A minibinder against a KTSC domain-containing protein

The starting design is a helical minibinder of 75 residues that lays its second and fourth helices against a KTSC domain-containing protein from Hyphomicrobiales. All structures and binding outcomes here are computed predictions, and none is measured in an experiment.

Target: MSARAAIVGVALVAASGSLSAETVDVKYRGPVDLVKFECTGELDSSVVKRVCYNAEHSYMLIRLKQTWYHYCEIDQGTVDALLAAESKGRFYNSNIKDSGTGGKFGCRDKPVPEF

Starting binder: QIDRMSREEIARELRRVARGSALRFFIFLERLPRRLGMSPEEVERFVRENAGRLSRRHERVLREVLRQYRRRRRQ

Folding the sequences together gives this model.
Amino acid sequence: MSARAAIVGVALVAASGSLSAETVDVKYRGPVDLVKFECTGELDSSVVKRVCYNAEHSYMLIRLKQTWYHYCEIDQGTVDALLAAESKGRFYNSNIKDSGTGGKFGCRDKPVPEF
Amino acid sequence: QIDRMSREEIARELRRVARGSALRFFIFLERLPRRLGMSPEEVERFVRENAGRLSRRHERVLREVLRQYRRRRRQ
């Protein structure tokens, strides 16, 4: 005769995991889940609206107006300086943007983190 | 309620982030008004009372967050 197994006292507490599900569409990459990033809220700047950084991979996402861009091998000090800048737009243009740096932080020739 | 950090817990976290990256400090400061219902002046006072001496970069971040918050209040 078949044996029956009874599971005694199983109560599964379902954790609501939807809190980490912010995904943004990054130009030249596609969708990225922000769970691995430390992100600002909406910034008081005409151009630089939000900054997200993953320090382990030196990888920054930045929203310029309505568009997310990514930057690679960008050090914590540069990201910190951006946030401390009186004009974030001018700091970005001169110190981060490809045309202002000769592509120093561009991702074209660099590993892009897979997350 | 129990899902809210006490003022003492917030002060301890402030001291921790004030010694870390300016990014984490910025993010923490952005959230203080919502957590404690603080005006910009109250945020500055809370930071001065609890964070100890700030680095030059953290000082710039504090000023920048307060500037942004004051601008939003005019809107």

At the start of binder helix 2, A22 and L23 make backbone hydrogen bonds to target D80, and the leucine nestles against target Y53 and L83. Binder F26 and I27 together cover target E38, C39, T40, L43 and L83, while binder R24 and E30 add polar contacts. Helix 4 brings mostly polar side chains, running from binder R57, beside target D80, to binder Q68, R71 and R72 at the target loop carrying E42 and D44. Each mutant is compared with its parent, the best design up to that point, and every change is in the binder.

1. The R57->E mutant should bind the target more tightly than the parent, and it is carried forward. Both side chains lie against target D80, so the change puts two negative charges close together. That would ordinarily be a penalty, and the contacts do not explain the gain.

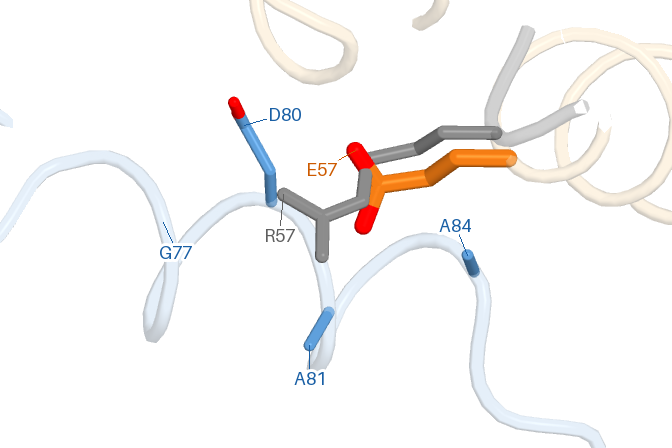
R57->E, with the old side chain in gray, the new one in orange, and target G77, D80, A81 and A84 in blue. The close-ups each come from a single predicted structure, whose polar contacts are dashed; some don't hold up in repeat predictions, and the text doesn't count them.

2. L23->D likely makes a far poorer binder than the parent, and is dropped. Leucine rests against target Y53 and L83, whereas with aspartate the binder cannot be placed reliably. A short, charged side chain presumably gives up that hydrophobic contact and is costly to strip of water, particularly near target D80.

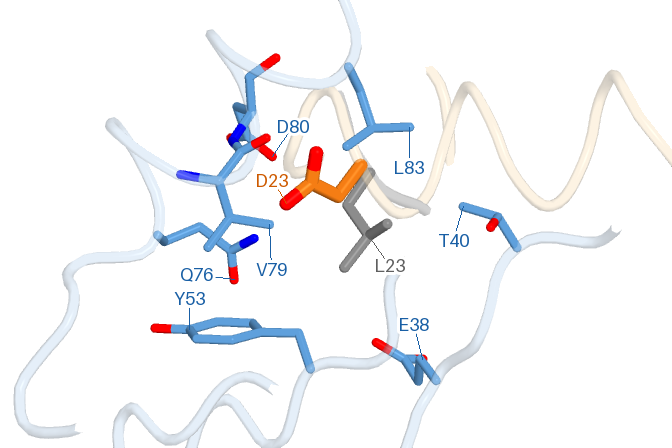
L23->D, superposed on the parent's pose, with target E38, Y53, D80 and L83.

3. For R60->K, the predicted effect on binding is neutral, so the parent stays. Arginine and lysine both lean on target A84 from helix 4. Each has a long aliphatic stem, which is probably all this contact with a methyl group uses.

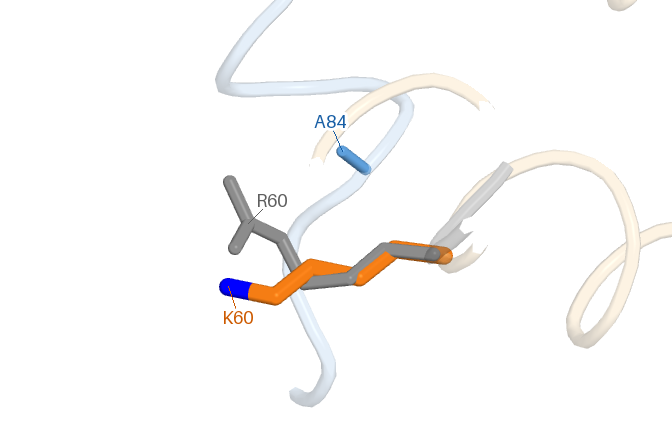
R60->K beside target A84.

4. The A22->Y mutant should bind far less tightly than the parent, and is set aside. Tyrosine keeps the backbone hydrogen bond to target D80 and also reaches target A84, but the binder moves. New hydrogen bonds form elsewhere, while binder S21, F26 and E30 lose their close fit with target Q76, L83 and T40, respectively. The ring seems too bulky to let helix 2 seat as before.

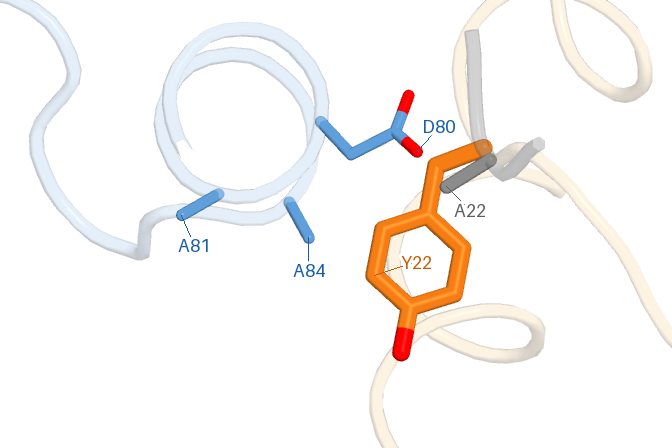
A22->Y with target D80, A81 and A84.

5. With E30->Y, the binder is likely much poorer than the parent, so glutamate stays. It lies against target T40 and hydrogen-bonds to the backbone of target G41, whereas tyrosine merely rests on that glycine. The binder shifts, its Q68 and R72 lose their hydrogen bonds to the same target loop, and its E64 comes near the like-charged target D44. Glutamate may help hold both helices in register with this loop.

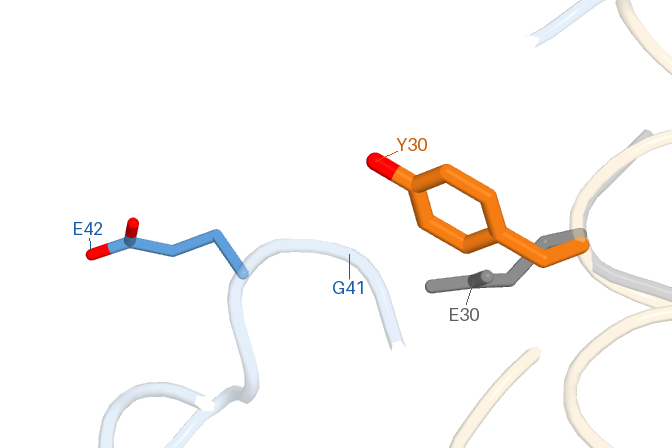
E30->Y near target G41 and E42, with the parent superposed on the mutant's pose.

6. The predicted effect of L23->K is strongly unfavorable, and the parent is retained. Leucine's fit against target Y53 and L83 gives way to a complex with no dependable arrangement. Since aspartate fares similarly, the trouble is probably a charge of either sign at a hydrophobic site.

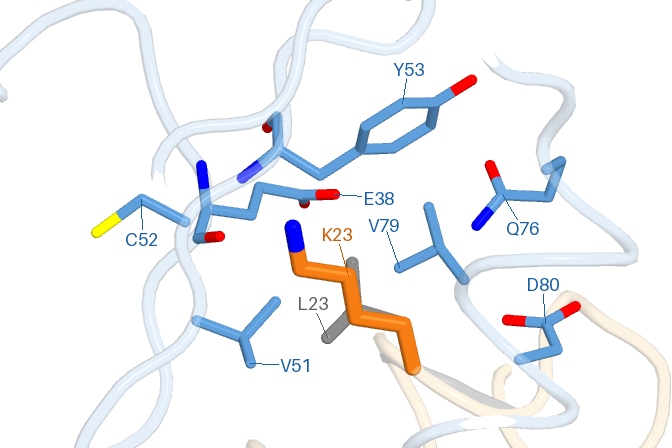
L23->K, overlaid on the parent's pose, with target E38, Y53, Q76 and D80.

7. The L23->R mutant should bind far more weakly than the parent, and is not kept. Arginine still touches target Y53 and L83, and adds a salt bridge to target E38 and a hydrogen bond to target Q76. However, the binder is displaced, and its A22 loses the backbone hydrogen bond to target D80. The added polar contacts apparently cannot replace a compact, well-seated hydrophobic side chain.

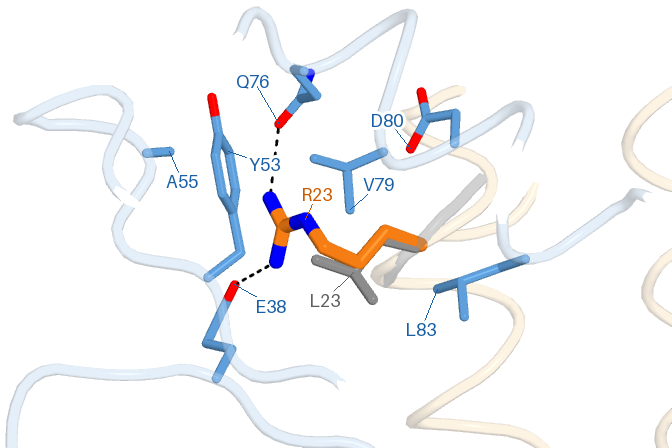
L23->R among target E38, Y53, Q76, D80 and L83.

8. E57->Q likely leaves the binder on par with the parent, which keeps glutamate. Glutamine lies against target D80 without the charge repulsion, though binder Q68 loses its hydrogen bond to the backbone of target D44. A negative charge thus seems unnecessary here, and the earlier gain may owe more to removing arginine.

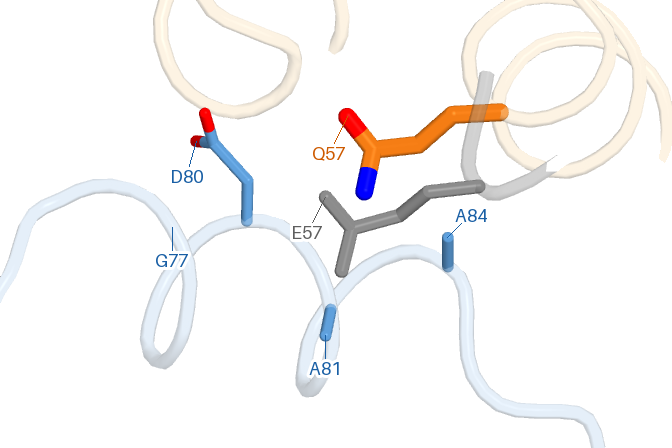
E57->Q with target G77, D80, A81 and A84.

9. For P33->V, the predicted effect is favorable, and this mutant becomes the parent. Neither residue makes a lasting contact with the target, although the binder settles differently. Proline lacks the amide hydrogen used in helical hydrogen bonding, so valine may let helix 2 take a more regular shape. The contacts alone offer no explanation.

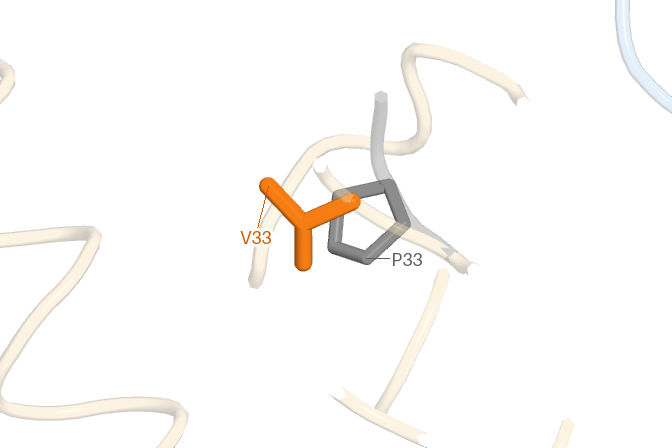
P33->V, with the parent overlaid on the mutant's pose and no target residue near enough to draw.

10. The R72->A mutant should bind about as well as the parent, and is not adopted. Arginine, at the end of helix 4, hydrogen-bonds to the backbone of target E42. Alanine has no persistent contact and the binder shifts, so that bond appears dispensable.

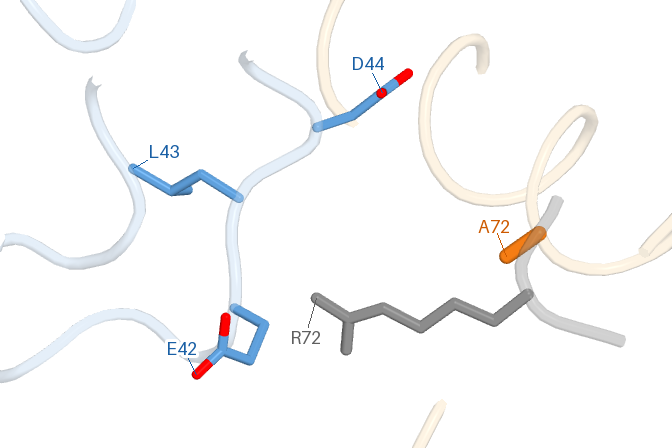
R72->A beside target E42, L43 and D44.

11. S6->T likely gives a binder equal to the parent, so serine stays. Neither of these small hydroxyl-bearing residues engages the target steadily from this loop near the binder's N terminus.

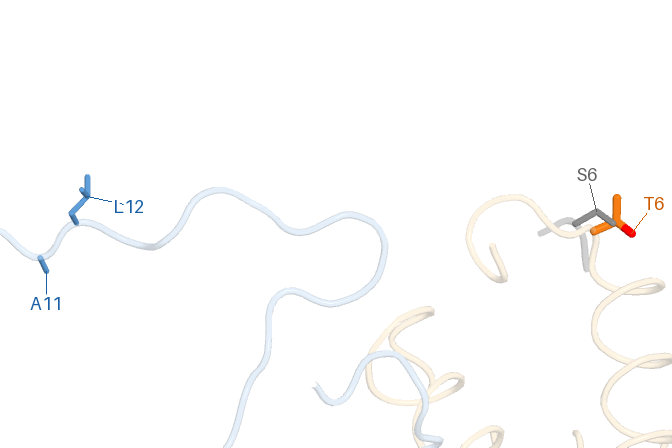
S6->T with target A11 and L12.

12. The effect of R4->Y is predicted to be neutral, and the parent stands. Both side chains only graze target A11 from a binder loop, probably too lightly for the swap of a charge for a ring to matter.

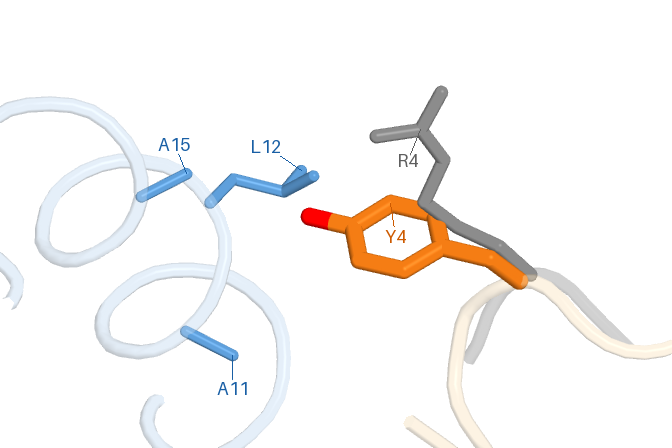
R4->Y near target A11, L12 and A15, with the parent superposed on the mutant's pose.

13. The I2->N mutant should hold the target about as tightly as the parent, and is left behind. The binder's placement changes, but this loop position has no regular partner on the target, whether hydrophobic or polar.

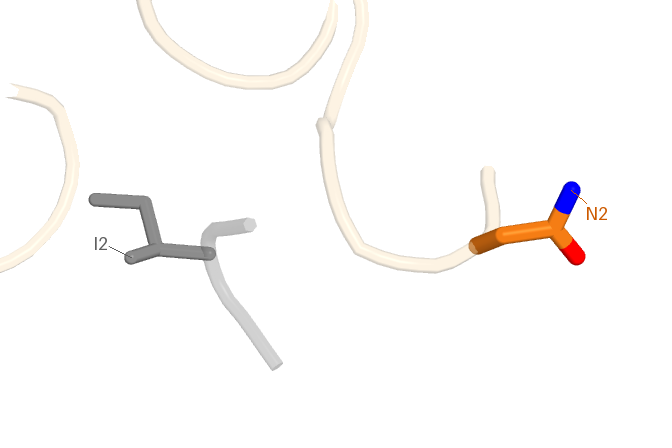
I2->N, with the parent laid over the mutant's pose and no target residue in range.

14. E64->I likely makes a better binder than the parent, and is carried forward. Glutamate on helix 4 forms a salt bridge with target K88, while isoleucine sits against target A84 instead. The binder moves, and its R67 trades a salt bridge with target D44 for one with target E86. A nonpolar contact may be worth more here than an ion pair competing with water, though the rearrangement could also contribute.

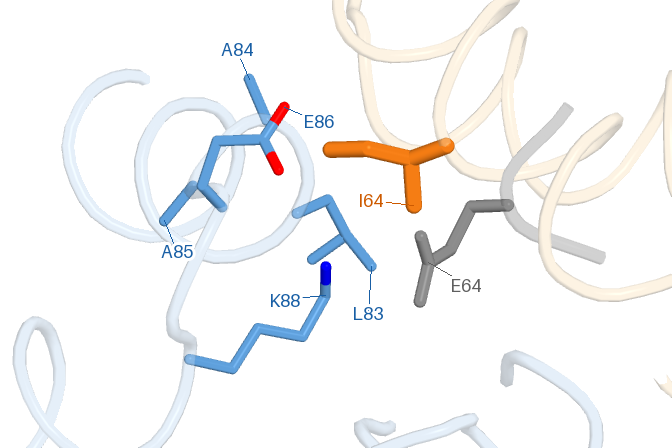
E64->I with target L83, A84, E86 and K88.

15. For R73->A, the expected effect is neutral, so arginine remains. The binder shifts, but neither side chain keeps hold of the target from the C-terminal tail, which suggests this charge adds little.

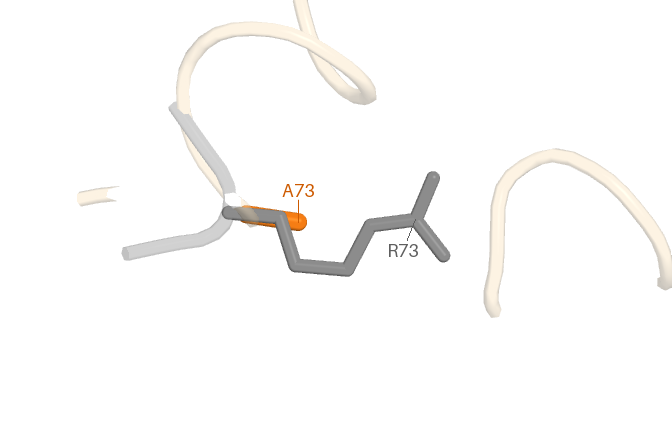
R73->A, with no target residue close enough to show.

16. The R24->K mutant should bind as well as the parent, which is kept. From helix 2, lysine reproduces both the close contact and the salt bridge that arginine makes with target E38. Either long, positive side chain seems to serve.

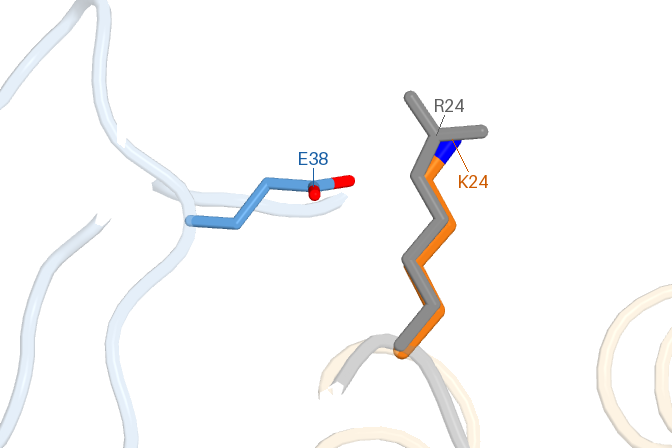
R24->K beside target E38.

17. With I2->L, the binder is likely level with the parent, and isoleucine stays. Like isoleucine and asparagine, leucine finds no stable contact with the target from this position.

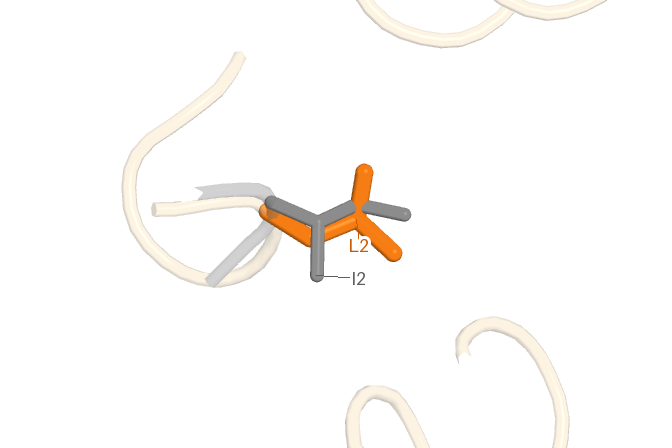
I2->L, with no target residue nearby to draw.

The best design overall is P33->V/R57->E/E64->I. It is predicted to bind far better than the starting design, and its interface is modelled with confidence.

Final binder: QIDRMSREEIARELRRVARGSALRFFIFLERLVRRLGMSPEEVERFVRENAGRLSREHERVLRIVLRQYRRRRRQ

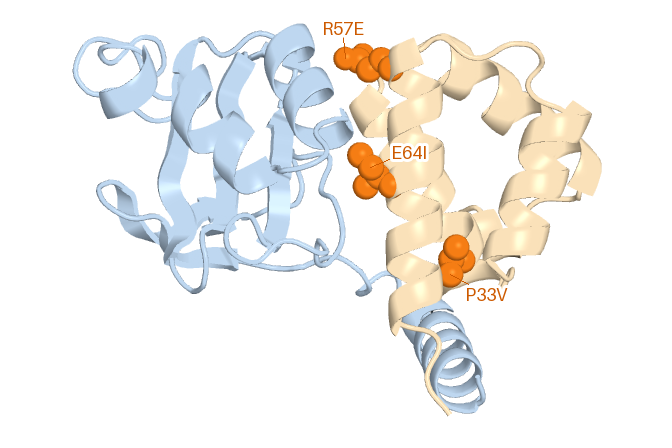
The whole final complex, with the target in pale blue, the binder in pale orange, and side chains that differ from the start as orange spheres.

The predictions favor a binder that seats the start of helix 2 closely on target D80, with a small residue at binder position 22 and a hydrophobic leucine at 23 against target Y53 and L83. Binder F26 and I27 extend that nonpolar surface, though neither is varied here. Glutamate at binder position 30 suits the target loop at T40 and G41, and either arginine or lysine at 24 can pair with target E38.

On binder helix 4, they favor isoleucine over glutamate at 64, against target A84, and glutamate or glutamine over arginine at 57. In the final model, binder R63 and R67 pair with target E86, while binder Q68 and R71 engage the loop around target D44. Away from the interface, valine is preferred to proline at binder position 33, and positions 2, 4, 6, 60, 72 and 73, which touch the target modestly or not at all, tolerate the changes tried. The things to avoid in the binder are a charge at 23 and a bulky ring like tyrosine at 22 or 30, even when the new side chain offers extra contacts.